# Binding the strands of a DUF11 domain protein

How do you grip a surface built almost entirely from β-strands? This site mixes backbone hydrogen-bonding groups with hydrophobic side chains and charges of both signs, and a binder has to accommodate them together.

Our target is a DUF11 domain-containing protein from unclassified Bdellovibrionales. The structures here are computed models, so every effect on binding is a prediction rather than a measurement.

Here is the target: MLTILFLTALAGSLPLQTAQGASCQGVFLRQHGPTSVSPDQILSYKIQVVNEGACNLEGVQVTDYIPRRTVYREGQPTPSQVPVNSQEPRSHLPVHQVVWKDVSLPANGSTASFEVKVMVLPPGKRTITDTSCVEHPNLVRTCNTIDLWVNE

And here is our starting minibinder, 65 residues long: MKKSEALEEVEKLKRQALKIAIKYGITELEYPIREKDGKLIFEITFTDKNGKKKTIEFEFPLTPN

Predicted complex (target, then binder):
Amino acid sequence: MLTILFLTALAGSLPLQTAQGASCQGVFLRQHGPTSVSPDQILSYKIQVVNEGACNLEGVQVTDYIPRRTVYREGQPTPSQVPVNSQEPRSHLPVHQVVWKDVSLPANGSTASFEVKVMVLPPGKRTITDTSCVEHPNLVRTCNTIDLWVNE
Amino acid sequence: MKKSEALEEVEKLKRQALKIAIKYGITELEYPIREKDGKLIFEITFTDKNGKKKTIEFEFPLTPN
């Protein structure tokens, strides 16, 4: 449709695609890490992006939004972008993001794996949340979270 | 149900799973969310201190949009 709206449109020419940004299916995130961590300790968690779909995907971007009141220490493989200063109150984007660009996700069950380490700041006795997202022009942007407990 | 409603239920289940995991000494949780065949599929895998795993699956039928 173009309805796509003729307003949006501008694009005017095509049947294309619509939905074409969502033409591929079957990509999801699997994150895992400890259920709890203590303040002033290193938290390490893993992010796996799984492509069970039929599309070979190149140029995928994976973004991890580190939990609040943590300080980035390391990402593996080496990220394309890392947080600049996660404690800087005036900074917003991309101050909490670890980004891997140009990720390859072949079809039919391939997995790309990433690991992040952060220092967990006080206080304890709270739940913190890590969010990871995967993006590609042919995918609907997909995100998932994991929660964990910061001990007293 | 709508996808947004299913995702709200998933978030409730994540919180419950974390509370249970802490109470019973579970050391890792993993809960991927997949969408397949008109359903949102949420699997929780609990890993105990000995590395033994158990998985519970929830499915939420989605209404077409």

The binder meets the target with its first helix, a loop and its first strand. Each round changes the best design so far, which we call the baseline.

## 1. P32E + I33V

We begin on the binder's strand, where P32 rests against target F28 and R30, and I33 against target N144. With P32E + I33V in place, the binder is predicted to outbind the baseline.

Both positions keep their partners, and E32 forms a salt bridge to target R30, while binder E30 loses its own. Replacing proline may also suit the strand, but we cannot credit either change alone. Both carry forward.

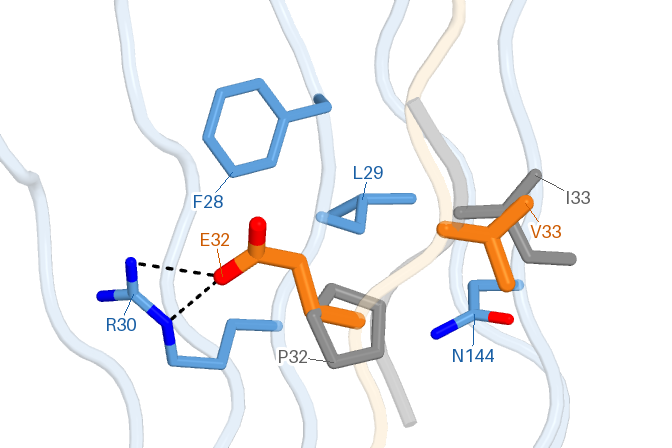
P32E + I33V, with old side chains gray, new ones orange, and target F28, L29, R30 and N144 blue. In every panel, a dashed line is a polar contact in that particular model; the text counts only contacts that most of the models share.

## 2. K14I + T27V

On the binder's helix, K14 hydrogen-bonds to target N144 and T145; in its loop, T27 bonds through its backbone to target T35. The K14I + T27V change badly hurts predicted binding.

The binder shifts, putting I14 against target F28 and V27's backbone against that of target R141. Losing lysine's hydrogen bonds is a plausible cause, though the changes are not separated.

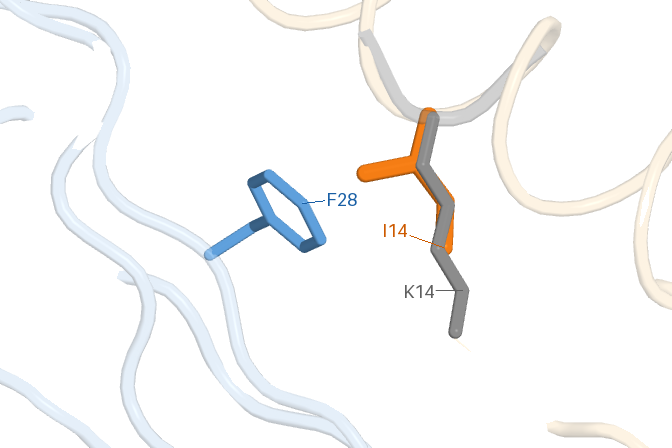
K14I near target F28, with the old binder laid onto the new pose.

## 3. Y31Q + V33N

Binder Y31 pairs backbones with target Q31 and leans on target I146, while binder V33 touches target N144. With Y31Q + V33N, modelled binding is about the same as the baseline's.

The glutamine keeps those contacts and bonds to the backbone of target T145; the asparagine bonds to target N144. Perhaps these hydrogen bonds only repay the cost of shedding water. The baseline stays.

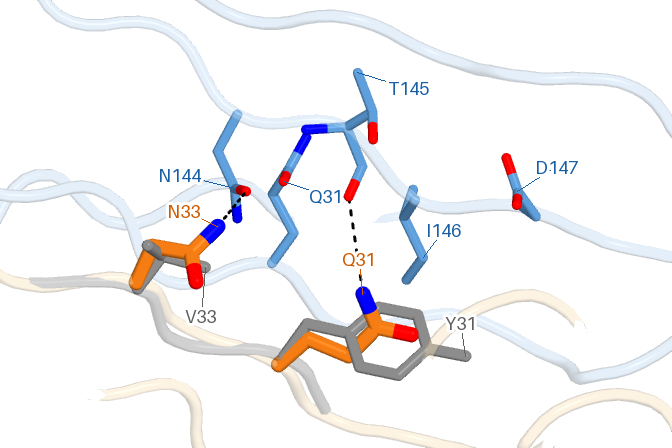
Y31Q + V33N beside target Q31, N144, T145 and I146.

## 4. T27P

Back in the loop, binder T27 holds target T35 through backbone hydrogen bonds. For the T27P variant, the predicted strength of binding persists.

Proline keeps both bonds, which suggests that this position contributes mainly its backbone. The change is not kept.

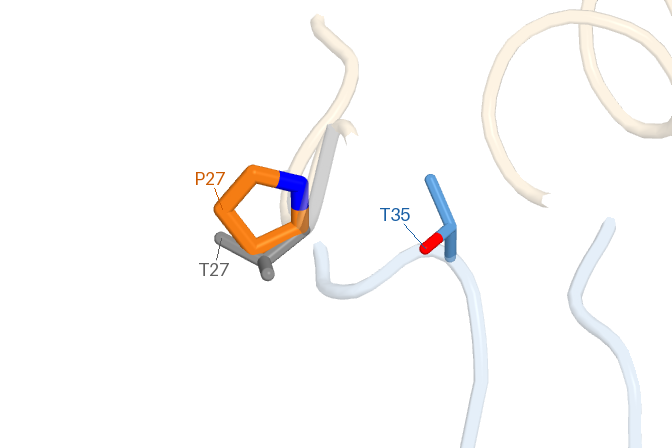
T27P beside target T35.

## 5. L18K

From the binder's helix, L18 nestles against target T35, D147 and L148. With L18K in place, the binder is predicted to fall far short of the baseline.

Lysine still touches target L148 and gains a hydrogen bond to target T127, but loses the other packing. A charged, flexible side chain is probably a poor substitute for leucine's hydrophobic fit.

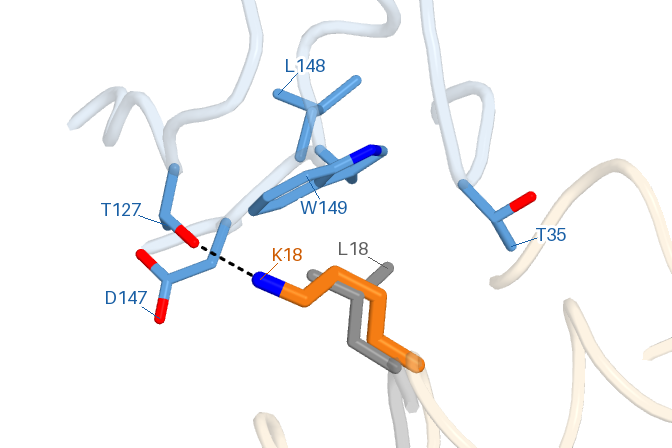
L18K among target T35, T127, D147, L148 and W149.

## 6. Y31V

We return to binder Y31, which contacts target I146 and pairs with the backbone of target Q31. The Y31V change helps predicted binding.

Valine preserves both contacts and restores a backbone hydrogen bond to target N144 that disappeared in round 1. Being compact, hydrophobic and β-branched, it may seat the strand better than tyrosine or glutamine. V31 joins the baseline.

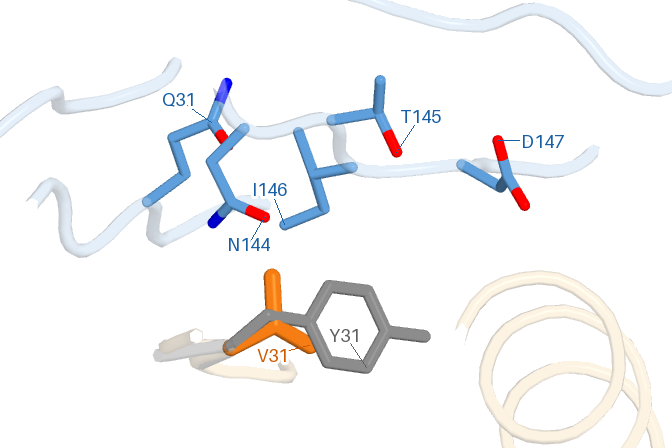
Y31V beside target Q31, N144 and I146.

## 7. E28L + E30I

Binder E28 hydrogen-bonds to target H32 and touches target G33; binder E30 now forms a salt bridge with target R30 again. With E28L + E30I, computed binding is far weaker than the baseline's.

The binder settles differently, with L28 on target R141 and I30 just grazing target C143. The lost polar contacts probably help align the strand.

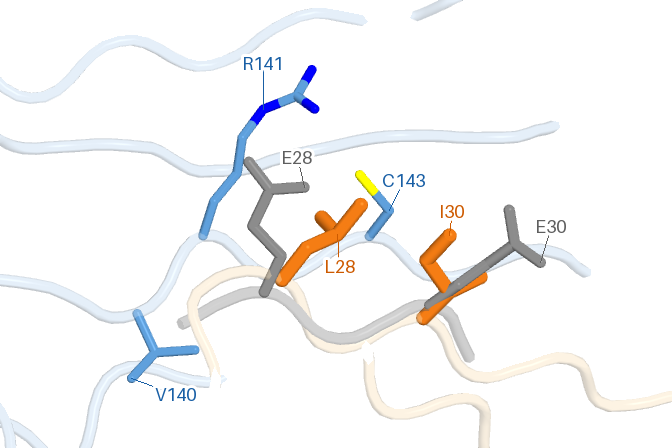
E28L + E30I near target V140, R141 and C143, with the old binder laid onto the new pose.

## 8. E28A + L29M

Again we change binder E28, the partner of target H32, now alongside binder L29, which pairs backbones with target G33 and touches target T35. For E28A + L29M, predicted binding holds steady.

Alanine only brushes the target, while methionine reproduces leucine's contacts. E28's hydrogen bond therefore looks dispensable, making E30I the likelier culprit in round 7. We keep neither change.

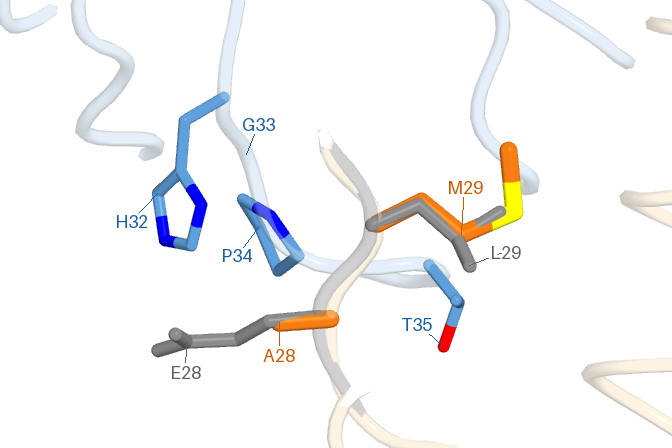
E28A + L29M beside target H32, G33, P34 and T35.

## 9. R34Y

Further along the strand, binder R34 lies against target F28. With R34Y in place, the binder is expected to underperform the baseline by a wide margin.

The pose changes, leaving tyrosine in only faint contact with target D147. Arginine can stack favorably on an aromatic ring, so it may anchor this end of the strand.

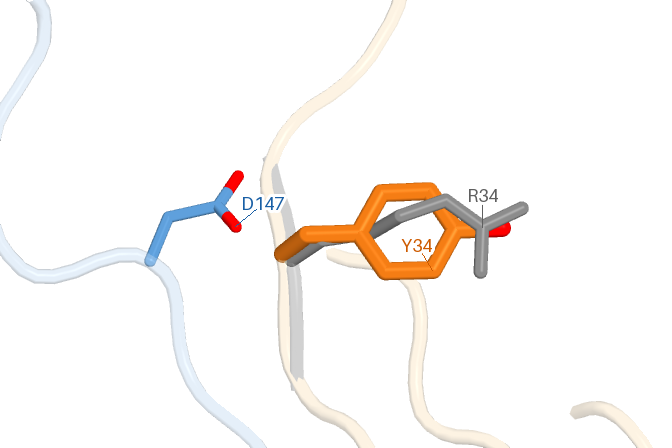
R34Y near target D147, with the old binder laid onto the new pose.

## 10. E11G

On the helix, binder E11 hydrogen-bonds to target T145 but sits near another negative charge, target D147. The E11G change is neutral for predicted binding.

Glycine makes no lasting contact with the target. Losing a bond and relieving a repulsion may cancel out, or both may matter little. E11 stays.

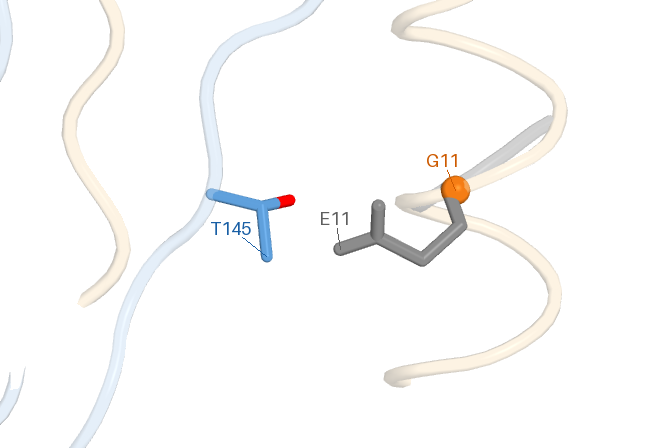
E11G near target T145.

## 11. L29W

Binder L29, as we saw, touches target T35 and pairs with the backbone of target G33. With L29W, modelled binding is about the same as the baseline's.

Tryptophan retains those contacts, reaches target I146 and D147, and hydrogen-bonds to the latter's backbone. The contacts do not explain why this brings no gain. We stay with leucine.

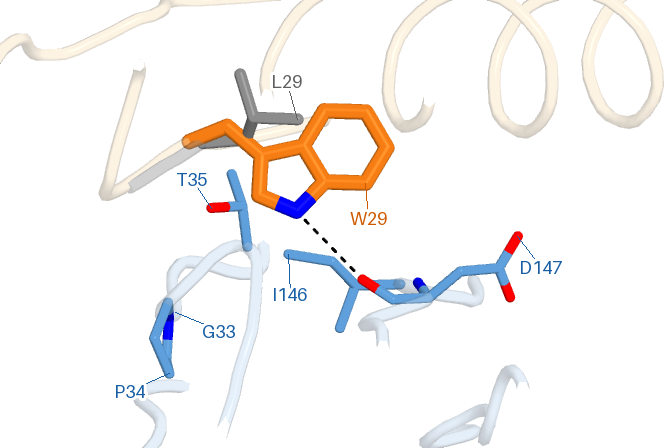
L29W among target G33, P34, T35, I146 and D147.

## 12. E28Q

Next we remove the charge from binder E28, which contacts target H32 and G33. For the E28Q variant, the computed strength of binding persists.

Glutamine still hydrogen-bonds to target H32 and now rests against target P34. The charge seems unnecessary, and the baseline stands.

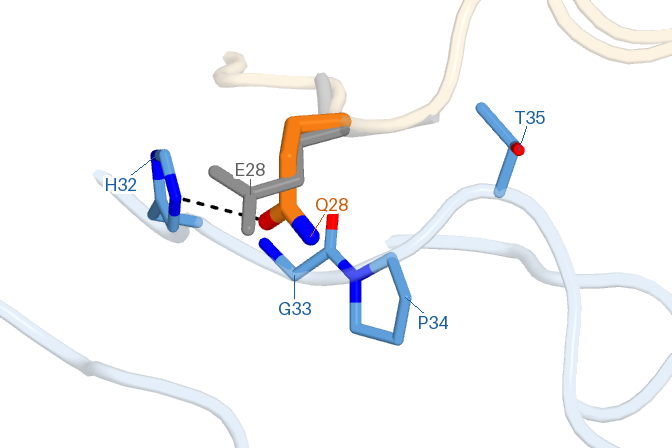
E28Q beside target H32, G33, P34 and T35.

## 13. A21E + E32W

On the binder's helix, A21 hardly reaches target T35; on its strand, E32 touches target F28 and forms a salt bridge with target R30. With A21E + E32W, the binder is predicted to fall far below the baseline.

No reliable pose emerges, so we cannot read new contacts. Trading a salt bridge for a bulky ring may be responsible, but so may the new charge on the helix.

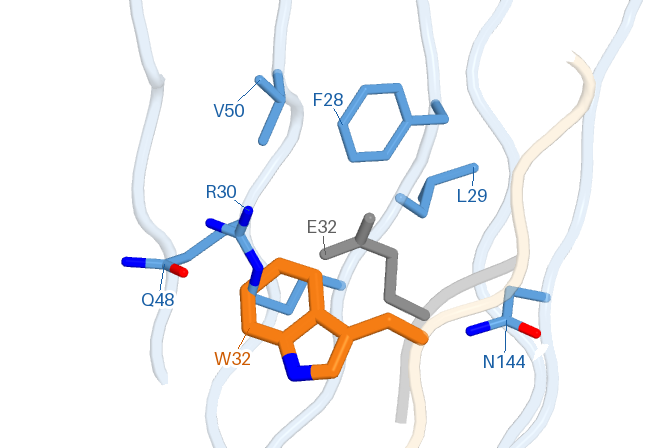
E32W near target F28, R30, Q48 and V50, with the variant laid onto the earlier design's pose.

## 14. R15L + L29K

The binder's helical R15 only skims target D147, while its L29 lies against target T35. The R15L + L29K change severely hurts predicted binding.

The binder's placement is again uncertain. Since position 29 accepts leucine, methionine and tryptophan, a charge there is the natural suspect, although R15L could contribute.

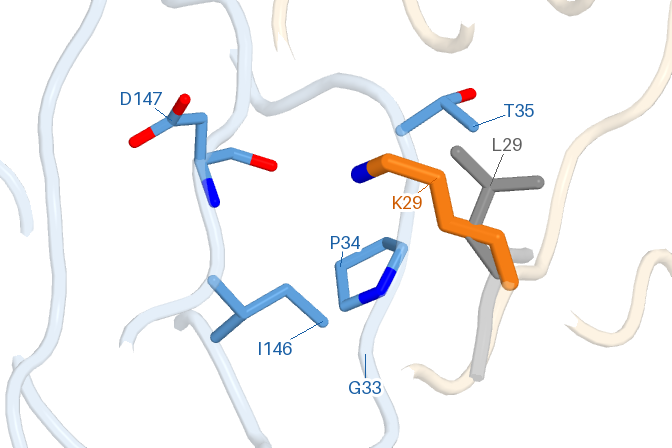
L29K near target G33, T35 and I146, with the variant laid onto the earlier design's pose.

## 15. E30R + V31S

Binder E30 pairs its charge with target R30, and binder V31 sits against target I146. With E30R + V31S, modelled binding is weaker than the baseline's.

The strand relocates: serine pairs backbones with target C143 and T145, and the new arginine lands near the like-charged target R141. Charge reversal and lost hydrophobic packing could each disfavor the original pose.

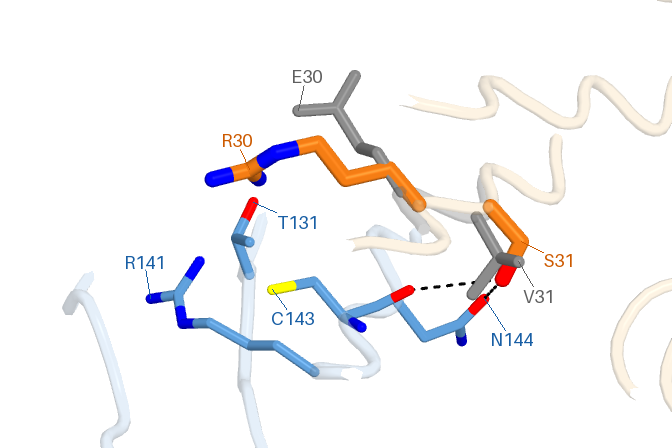
E30R + V31S near target R141, C143 and N144, with the old binder laid onto the new pose.

## 16. I26Q + V33W

In the binder's loop, I26 bonds through its backbone to target T35, while binder V33 now only brushes target F28, L29 and N144. For I26Q + V33W, predicted binding holds level.

Glutamine keeps the backbone bond. Tryptophan lies against target T142 and N144 and bonds to the backbone of target C143, but small packing losses elsewhere may offset this. Neither change carries forward.

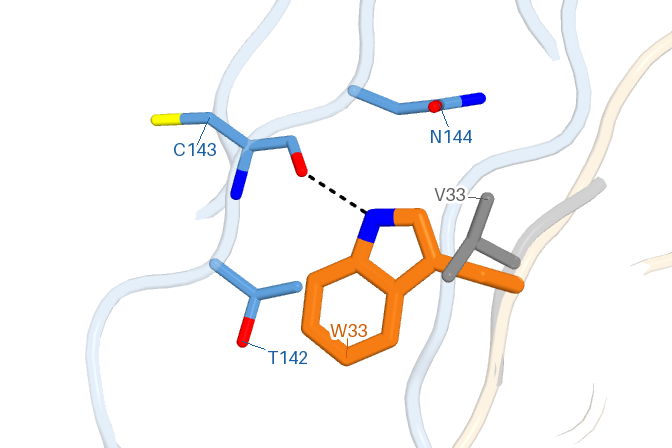
V33W beside target T142, C143 and N144.

## 17. E11H

We revisit binder E11, bonded to target T145 and close to target D147. With E11H in place, the binder is predicted to match the baseline.

Histidine makes only glancing contact with target D147. As with glycine, we infer that this position contributes little overall, and the baseline stays.

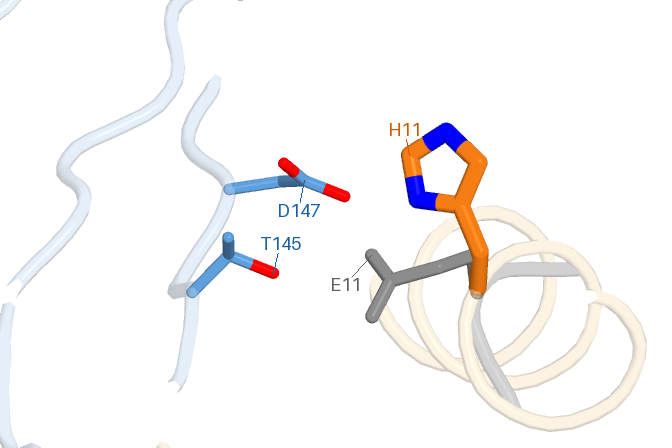
E11H near target T145 and D147.

## 18. V33N

Binder V33, lightly touching target F28, L29 and N144, now changes on its own. The V33N change is neutral for computed binding.

Asparagine hydrogen-bonds to target N144, as in round 3, but that bond may be no better than one to water. Valine remains.

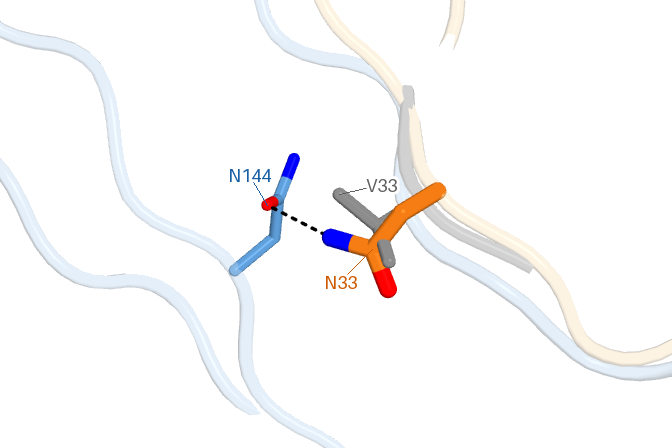
V33N beside target N144.

## 19. R15F

Binder R15 has just a passing contact with target D147. With R15F, predicted binding is about the same as the baseline's.

Phenylalanine settles against target T127, apparently exchanging one minor contact for another. The change is not kept, but it suggests that losing this arginine was not the main problem in round 14.

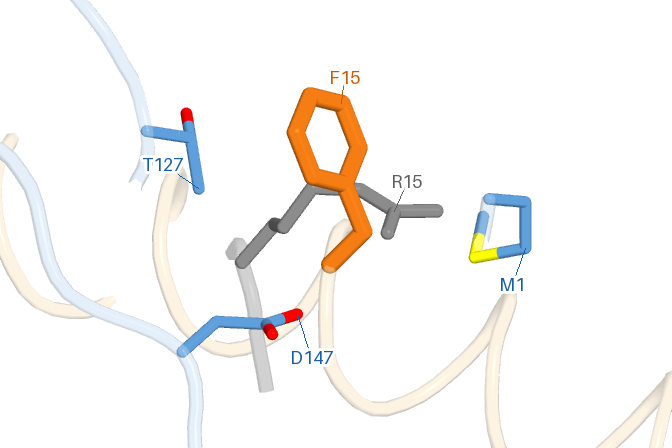
R15F near target M1, T127 and D147.

## What this target wants

The best design is the baseline from round 6, carrying Y31V + P32E + I33V. It is predicted to bind far better than the start, and its interface is modelled with confidence.

Here is its sequence: MKKSEALEEVEKLKRQALKIAIKYGITELEVEVREKDGKLIFEITFTDKNGKKKTIEFEFPLTPN

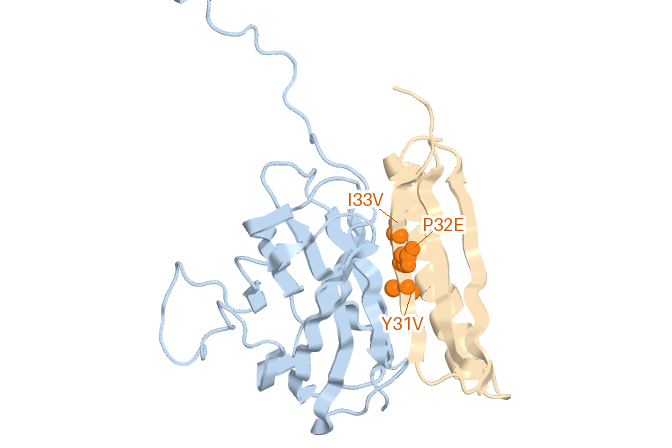
The whole final complex, with the target pale blue, the binder pale orange and the side chains that differ from the start as orange spheres.

So what do the predictions favor? First, a binder loop and strand whose backbone hydrogen-bonds to target Q31, G33, T35 and N144. Valine at binder position 31, against target I146, is the one improvement isolated by a single change. Around it, the favored strand has glutamates at 30 and 32 facing target R30, arginine at 34 against target F28, and a hydrophobic residue at 29 against target T35.

Second, they favor a binder helix with leucine at 18 packed against the target, and probably lysine at 14 bonding to target N144 and T145. The case for K14, both glutamates and avoiding charge at 29 rests on paired changes, so it is less certain.

Binder positions 11, 15, 26, 27, 28 and 33 each tolerate some substitution, but extra contacts there bring no predicted gain. The models argue against lysine at 18 or 29, tyrosine at 34, and removing or reversing the negative charges that face target R30.